Scientist: The target is the RNase P modulator RnpM from Pseudoramibacter alactolyticus: MMKKIPMRTCIACKEKQPKKDLIRIVYNETEGLTYDLTGKKNGRGAYICQNLQCLDKLKKETIQSALKQSIGNEAFDQLIVALRKEIQPM

The starting binder is a nanobody, numbered sequentially along its chain: EVQLVESGGGLVRAGGSLRLSCAASLRFNFSPGQKFGWFRQDPGKEREFVAAISVSSGRTSYPDSVKGRFTISKDNARNAVYLQMNNLKPEDTAVYYCAVRIRGPGSYSHTIYWGQGTQVTVSS

Where does it sit?

Colleague: Mainly on the target's C-terminal tail. Binder Lys35 and Arg101 hydrogen-bond to the backbone there, while binder Phe39, Phe49, Ala52 and Ser61 surround target Pro89 and Met90. All structures, and all verdicts on whether binding rises, falls or holds, are computed rather than measured.

Scientist: What happens with Lys35 to Trp, Ala52 to Trp and Arg103 to Tyr in the binder?

Colleague: Lys35 bonds to the backbone of target Glu86 and Gln88, Ala52 lies against target Pro89 and Met90, and Arg103 grazes target Tyr35, Leu37 and Glu86. The design is predicted to bind far worse than the start, which remains our reference. No reliable pose emerges. The tryptophans may crowd the tail, though no mutation is isolated.

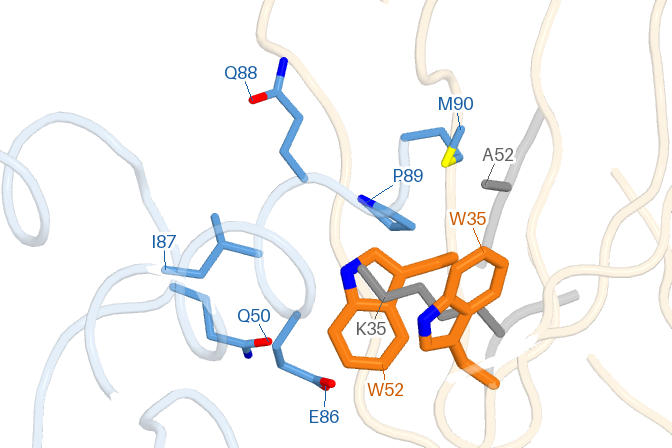
Lys35 to Trp and Ala52 to Trp, old side chains gray and new ones orange, with target Gln50 and Glu86 through Met90 in blue. These views use one predicted model apiece and draw its polar contacts as dashes; some don't hold up in repeat predictions, and the text doesn't count them.

Scientist: And Ser57 to Tyr?

Colleague: This CDR2 serine brushes target Lys20 and Gln50. Predicted binding is essentially unchanged, so the reference stays. The ring rests on target Lys20, and binder Pro32 and Ser56 gain contacts with target Thr38 and Leu37 respectively, without evident benefit.

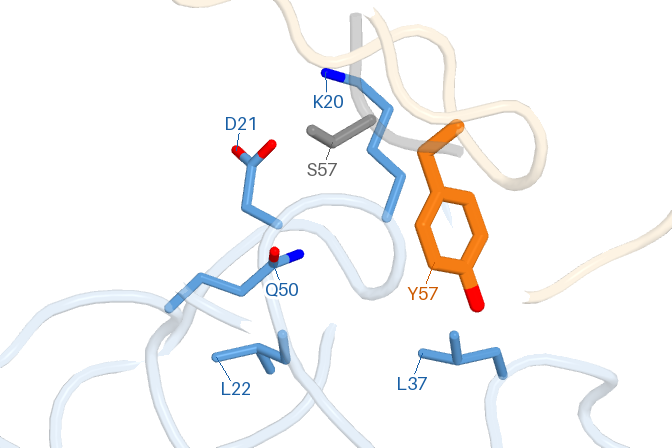
Ser57 to Tyr, with target Lys20, Asp21 and Gln50.

Scientist: What about Ser54 to Leu with Arg103 to His?

Colleague: Ser54 has no stable partner, and Arg103 skims target Tyr35, Leu37 and Glu86. Expected affinity is about the same, and neither mutation is kept. Leu54 only grazes target Glu86, and His103 target Tyr35, perhaps too lightly to matter.

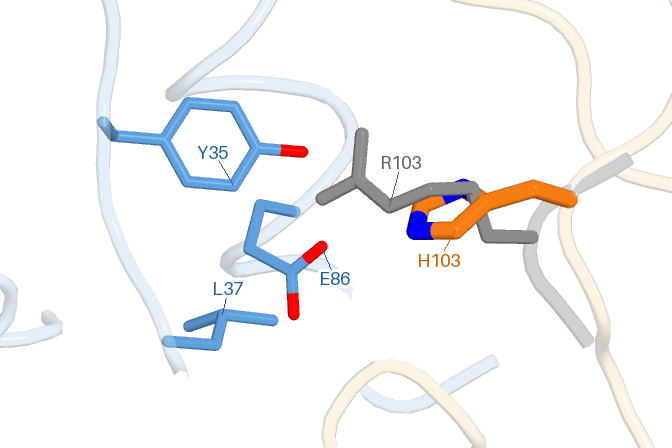
Arg103 to His, with target Tyr35, Leu37 and Glu86.

Scientist: Suppose Arg103 to His comes with Gly58 to Thr and Arg59 to Val?

Colleague: Arg103 has those same light contacts. In CDR2, Gly58 has no steady contact, and Arg59 bonds to the backbone of target Gln50. Predicted binding is improved, making this the reference. Thr58 hydrogen-bonds to target Asp21 through both backbone and side chain, Val59 packs against target Asp21 and Gln50, and binder His103 and His110 bond to target Glu86. Since His103 brought no gain alongside Leu54, the hold on Asp21 is a plausible cause, but the mutations may cooperate.

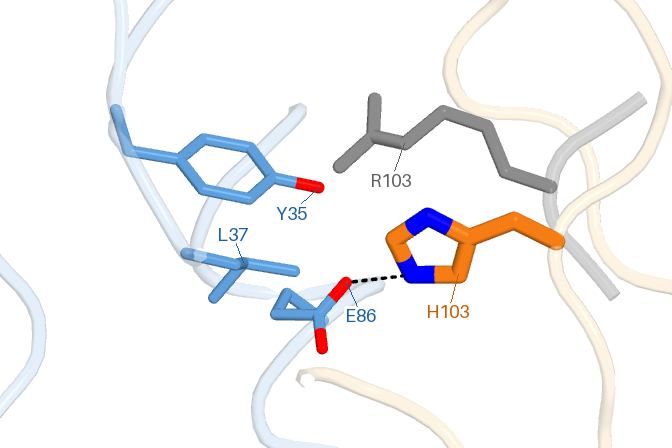
Arg103 to His beside target Tyr35, Leu37 and Glu86.

Scientist: How does Ser57 to Gly fare?

Colleague: Ser57 now rests against target Asp21. The mutation is expected to reduce affinity sharply and is dropped. The complex has no dependable pose. Lost packing or a looser loop may be responsible, at least in this sequence context.

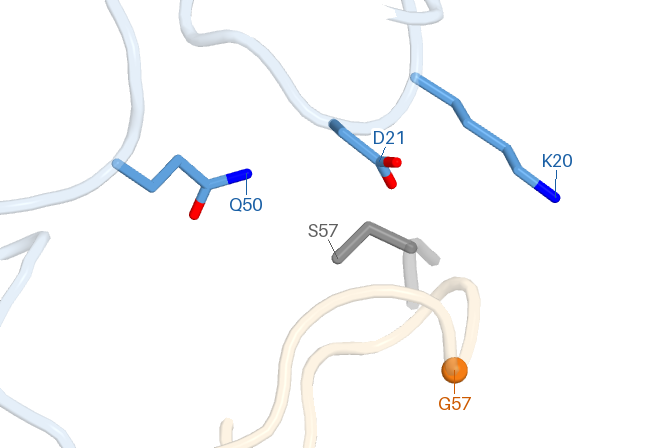
Ser57 to Gly laid onto the reference pose, with target Lys20, Asp21 and Gln50.

Scientist: And Ala99 to Met with Arg101 to Phe, in CDR3?

Colleague: Ala99 grazes target Met90. Arg101 packs against that methionine, forms a salt bridge with target Glu86, and bonds to the target backbone at Lys85, Glu86 and Gln88. Predicted binding is greatly reduced, so the reference holds. No convincing pose appears. Phenylalanine offers neither charge nor hydrogen-bond donors, a likely problem, though Met99 could contribute.

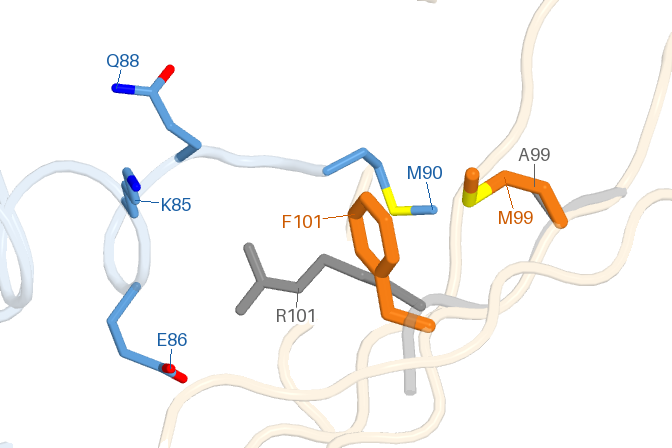
Arg101 to Phe and Ala99 to Met laid onto the reference pose, with target Lys85, Glu86, Gln88 and Met90.

Scientist: What of Ser57 to Gly, Gly106 to Val and Ser109 to Asp?

Colleague: Only Ser57 has a steady partner, target Asp21. This design is predicted to bind worse and is set aside. None of the new residues engages the target. Binder Ser56 reaches target Lys20 and Asp21, but Thr58 loses its backbone bond to Asp21, suggesting that CDR2 shifts unfavorably.

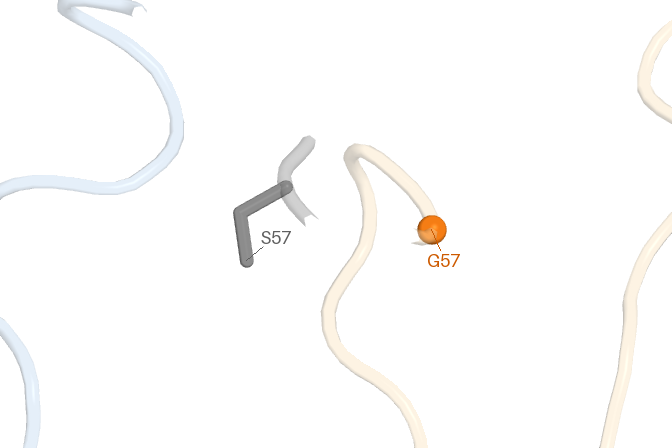
Ser57 to Gly, with the old binder laid onto the new pose and no target residue close enough to draw.

Scientist: And Ser57 to Gly with His103 to Tyr?

Colleague: Ser57 leans on target Asp21, and His103 bonds to target Glu86. Expected affinity falls steeply, leaving the reference in place. There is no trustworthy pose. Gly57 alone does similar damage here, so the tyrosine's part is unclear.

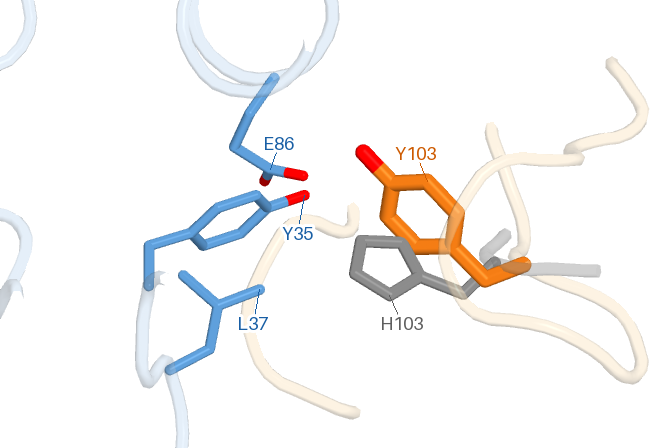
His103 to Tyr laid onto the reference pose, with target Tyr35, Leu37 and Glu86.

Scientist: What do Gln34 to Leu and Ser54 to Leu do?

Colleague: Neither old residue, in CDR1 and CDR2 respectively, touches the target consistently. The pair is expected to enhance affinity and joins the reference. Leu34 makes no steady contact, and Leu54 brushes target Gln50, which binder Val59 leaves. Binder Ser57 gains packing against target Lys20. These small shifts don't clearly explain the gain.

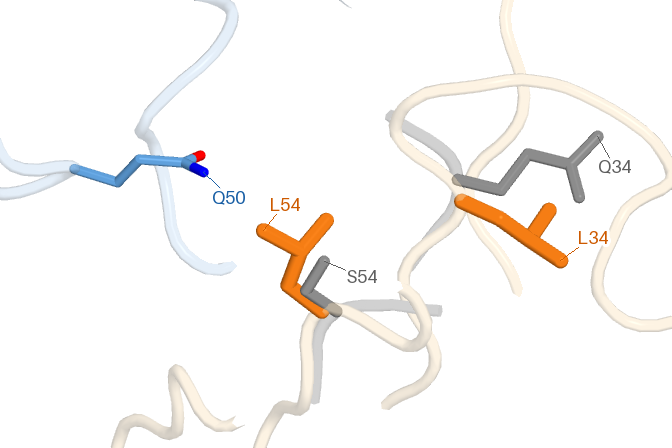
Ser54 to Leu and Gln34 to Leu, with target Gln50.

Scientist: How about Phe36 to Ala with Ser57 to Gly?

Colleague: Phe36 grazes target Met90, while Ser57 lies against target Lys20 and Asp21. The design is predicted to bind better and becomes the reference. Ala36 still grazes Met90, and Gly57 only skims the serine's partners, so contacts offer no explanation. Ala36 or the recently added leucines may alter how the loops settle, making glycine acceptable.

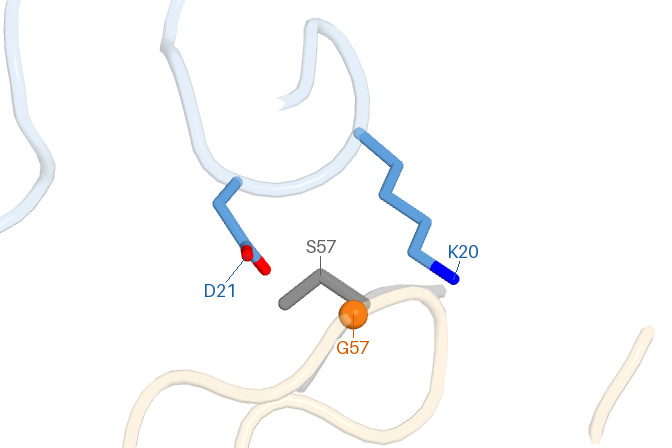
Ser57 to Gly, with target Lys20 and Asp21.

Scientist: And Ser56 to Gln?

Colleague: Ser56 lightly touches target Lys20. Predicted binding is improved, and Gln56 is carried forward. Its contact with Lys20 is just as faint, so although the gain belongs to this mutation, its cause is unclear.

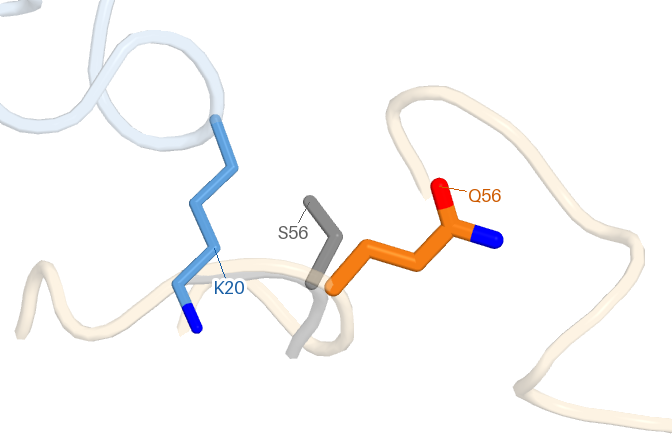
Ser56 to Gln, with target Lys20.

Scientist: What follows from Phe30 to Asp, Gly104 to Asn and Gly106 to Val?

Colleague: None of the old residues has a stable target contact. Together the mutations are expected to enhance affinity, giving a new reference. The replacements lack steady contacts too, but binder His103 now packs against target Tyr35, and binder Pro105 meets target Thr38 and bonds through its backbone to target Lys41. Binder Tyr108 leaves target Ala82, and binder Pro32 leaves target Leu37. Replacing flexible glycines may reshape CDR3, although Asp30 could also matter.

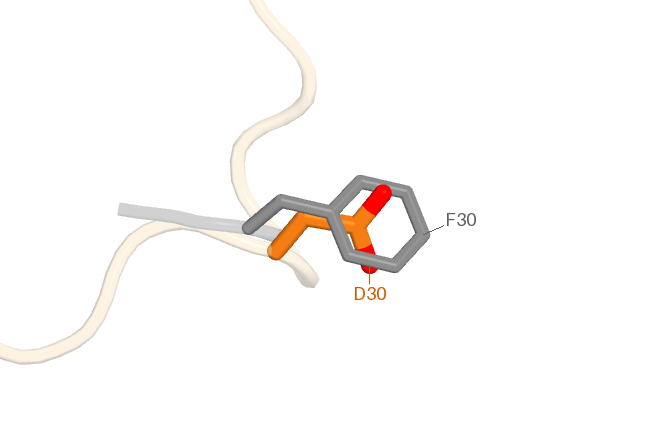
Phe30 to Asp, with no target residue near enough to draw.

Scientist: What about Leu54 to Val?

Colleague: Leu54 skims target Lys20, Asp21 and Gln50. Predicted binding holds roughly level, so leucine stays. Valine brushes only Gln50, suggesting that those glancing contacts add little.

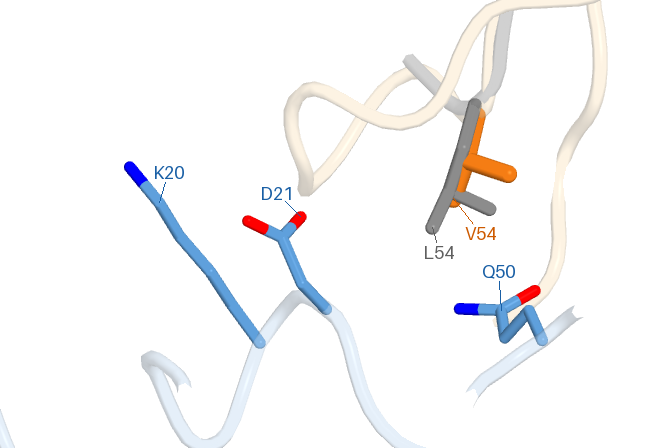
Leu54 to Val, with target Lys20, Asp21 and Gln50.

Scientist: And Ala36 to Arg with Thr58 to Phe?

Colleague: Ala36 just reaches target Met90, and Thr58 holds target Asp21 by backbone and side chain. Predicted binding is reduced, and both mutations are discarded. Arg36 still only grazes Met90, while Phe58 keeps just the backbone bond. Binder Pro105 loses its contacts, though binder His103 regains its bond to target Glu86. Losing a hydroxyl suited to Asp21's carboxylate may contribute, as may arginine's bulk.

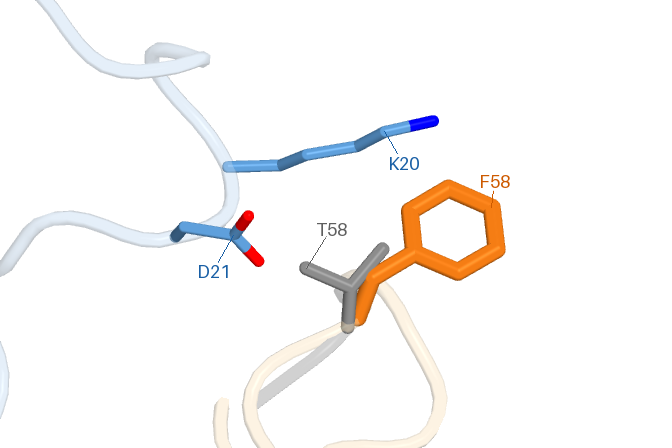
Thr58 to Phe, with target Lys20 and Asp21.

Scientist: How do Lys35 to Met and Arg101 to Val fare?

Colleague: Lys35 bonds to the backbone of target Glu86, Ile87 and Gln88. Arg101 bonds and pairs its charge with target Glu86 and lies against target Met90. The design is predicted to bind far worse, so the reference stands. No credible pose remains, probably because these nonpolar side chains cannot donate hydrogen bonds to the tail's carbonyls.

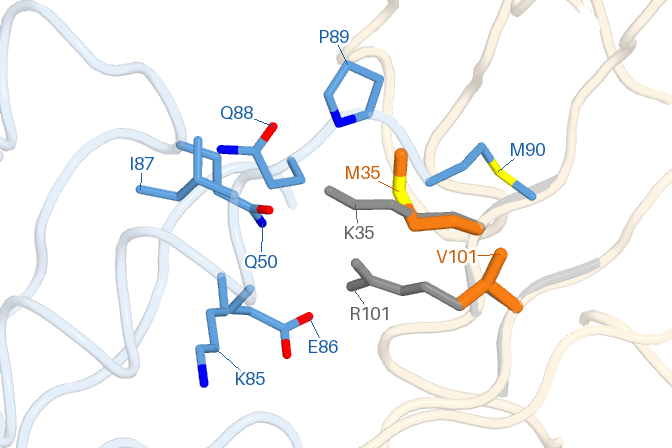
Lys35 to Met and Arg101 to Val laid onto the reference pose, with target Gln50 and Lys85 through Met90.

Scientist: And Ser61 to Tyr, Val100 to Ile and Tyr108 to Ile?

Colleague: Ser61 sits against target Pro89, and Val100 grazes target Met90. Tyr108 hydrogen-bonds to target Glu31, Thr34, Lys41 and the Tyr35 backbone, and packs against Tyr35 and Lys41. These mutations are expected to reduce affinity and are not kept. Tyr61 and Ile100 preserve the old contacts, but Ile108 retains only the Tyr35 packing, and binder Pro105 disengages. Losing tyrosine's polar network is the likeliest cause, though it isn't isolated.

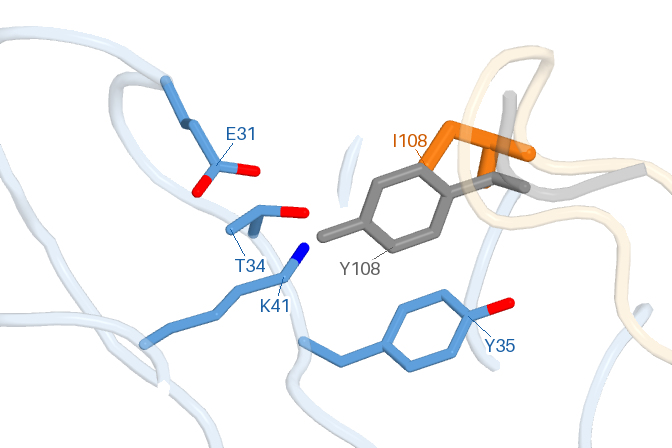
Tyr108 to Ile, with target Glu31, Thr34, Tyr35 and Lys41.

Scientist: Which design is best overall?

Colleague: The one carrying Asp30, Leu34, Ala36, Leu54, Gln56, Gly57, Thr58, Val59, His103, Asn104 and Val106. It has a confidently modelled interface and is predicted to bind far better than the start: EVQLVESGGGLVRAGGSLRLSCAASLRFNDSPGLKAGWFRQDPGKEREFVAAILVQGTVTSYPDSVKGRFTISKDNARNAVYLQMNNLKPEDTAVYYCAVRIHNPVSYSHTIYWGQGTQVTVSS

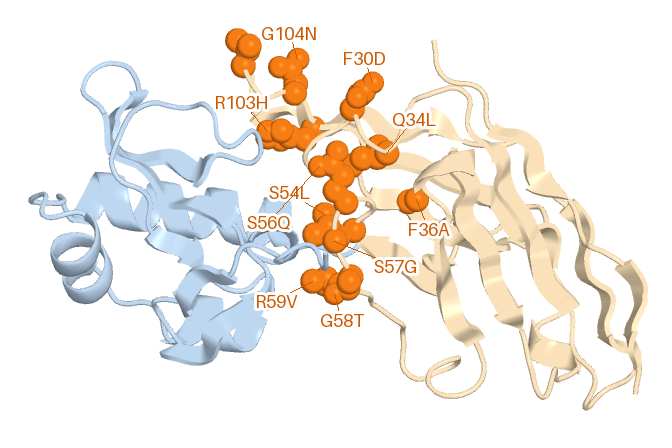
The final complex, target pale blue and binder pale orange, with side chains that differ from the start as orange spheres.

Scientist: So what does this target want from a binder?

Colleague: The predictions favor positively charged donors at binder Lys35 and Arg101 for the tail's backbone and target Glu86, supported by binder His110. Around target Pro89 and Met90, they favor the binder's aromatic Phe39 and Phe49 with small Ala52 and Ser61. Target Asp21 suits a hydroxyl at binder Thr58 and compact packing from Val59. The target stretch from Glu31 to Lys41 suits the rings of binder His103 and Pro105, and Tyr108, which both packs and hydrogen-bonds.

The predictions argue against nonpolar replacements at binder positions 35, 58, 101 and 108, and against bulk at 52, although that evidence comes from combined mutations. They also favor attention to loop residues with little direct contact, and judging binder Gly57 in context, since it accompanies both losses and a gain.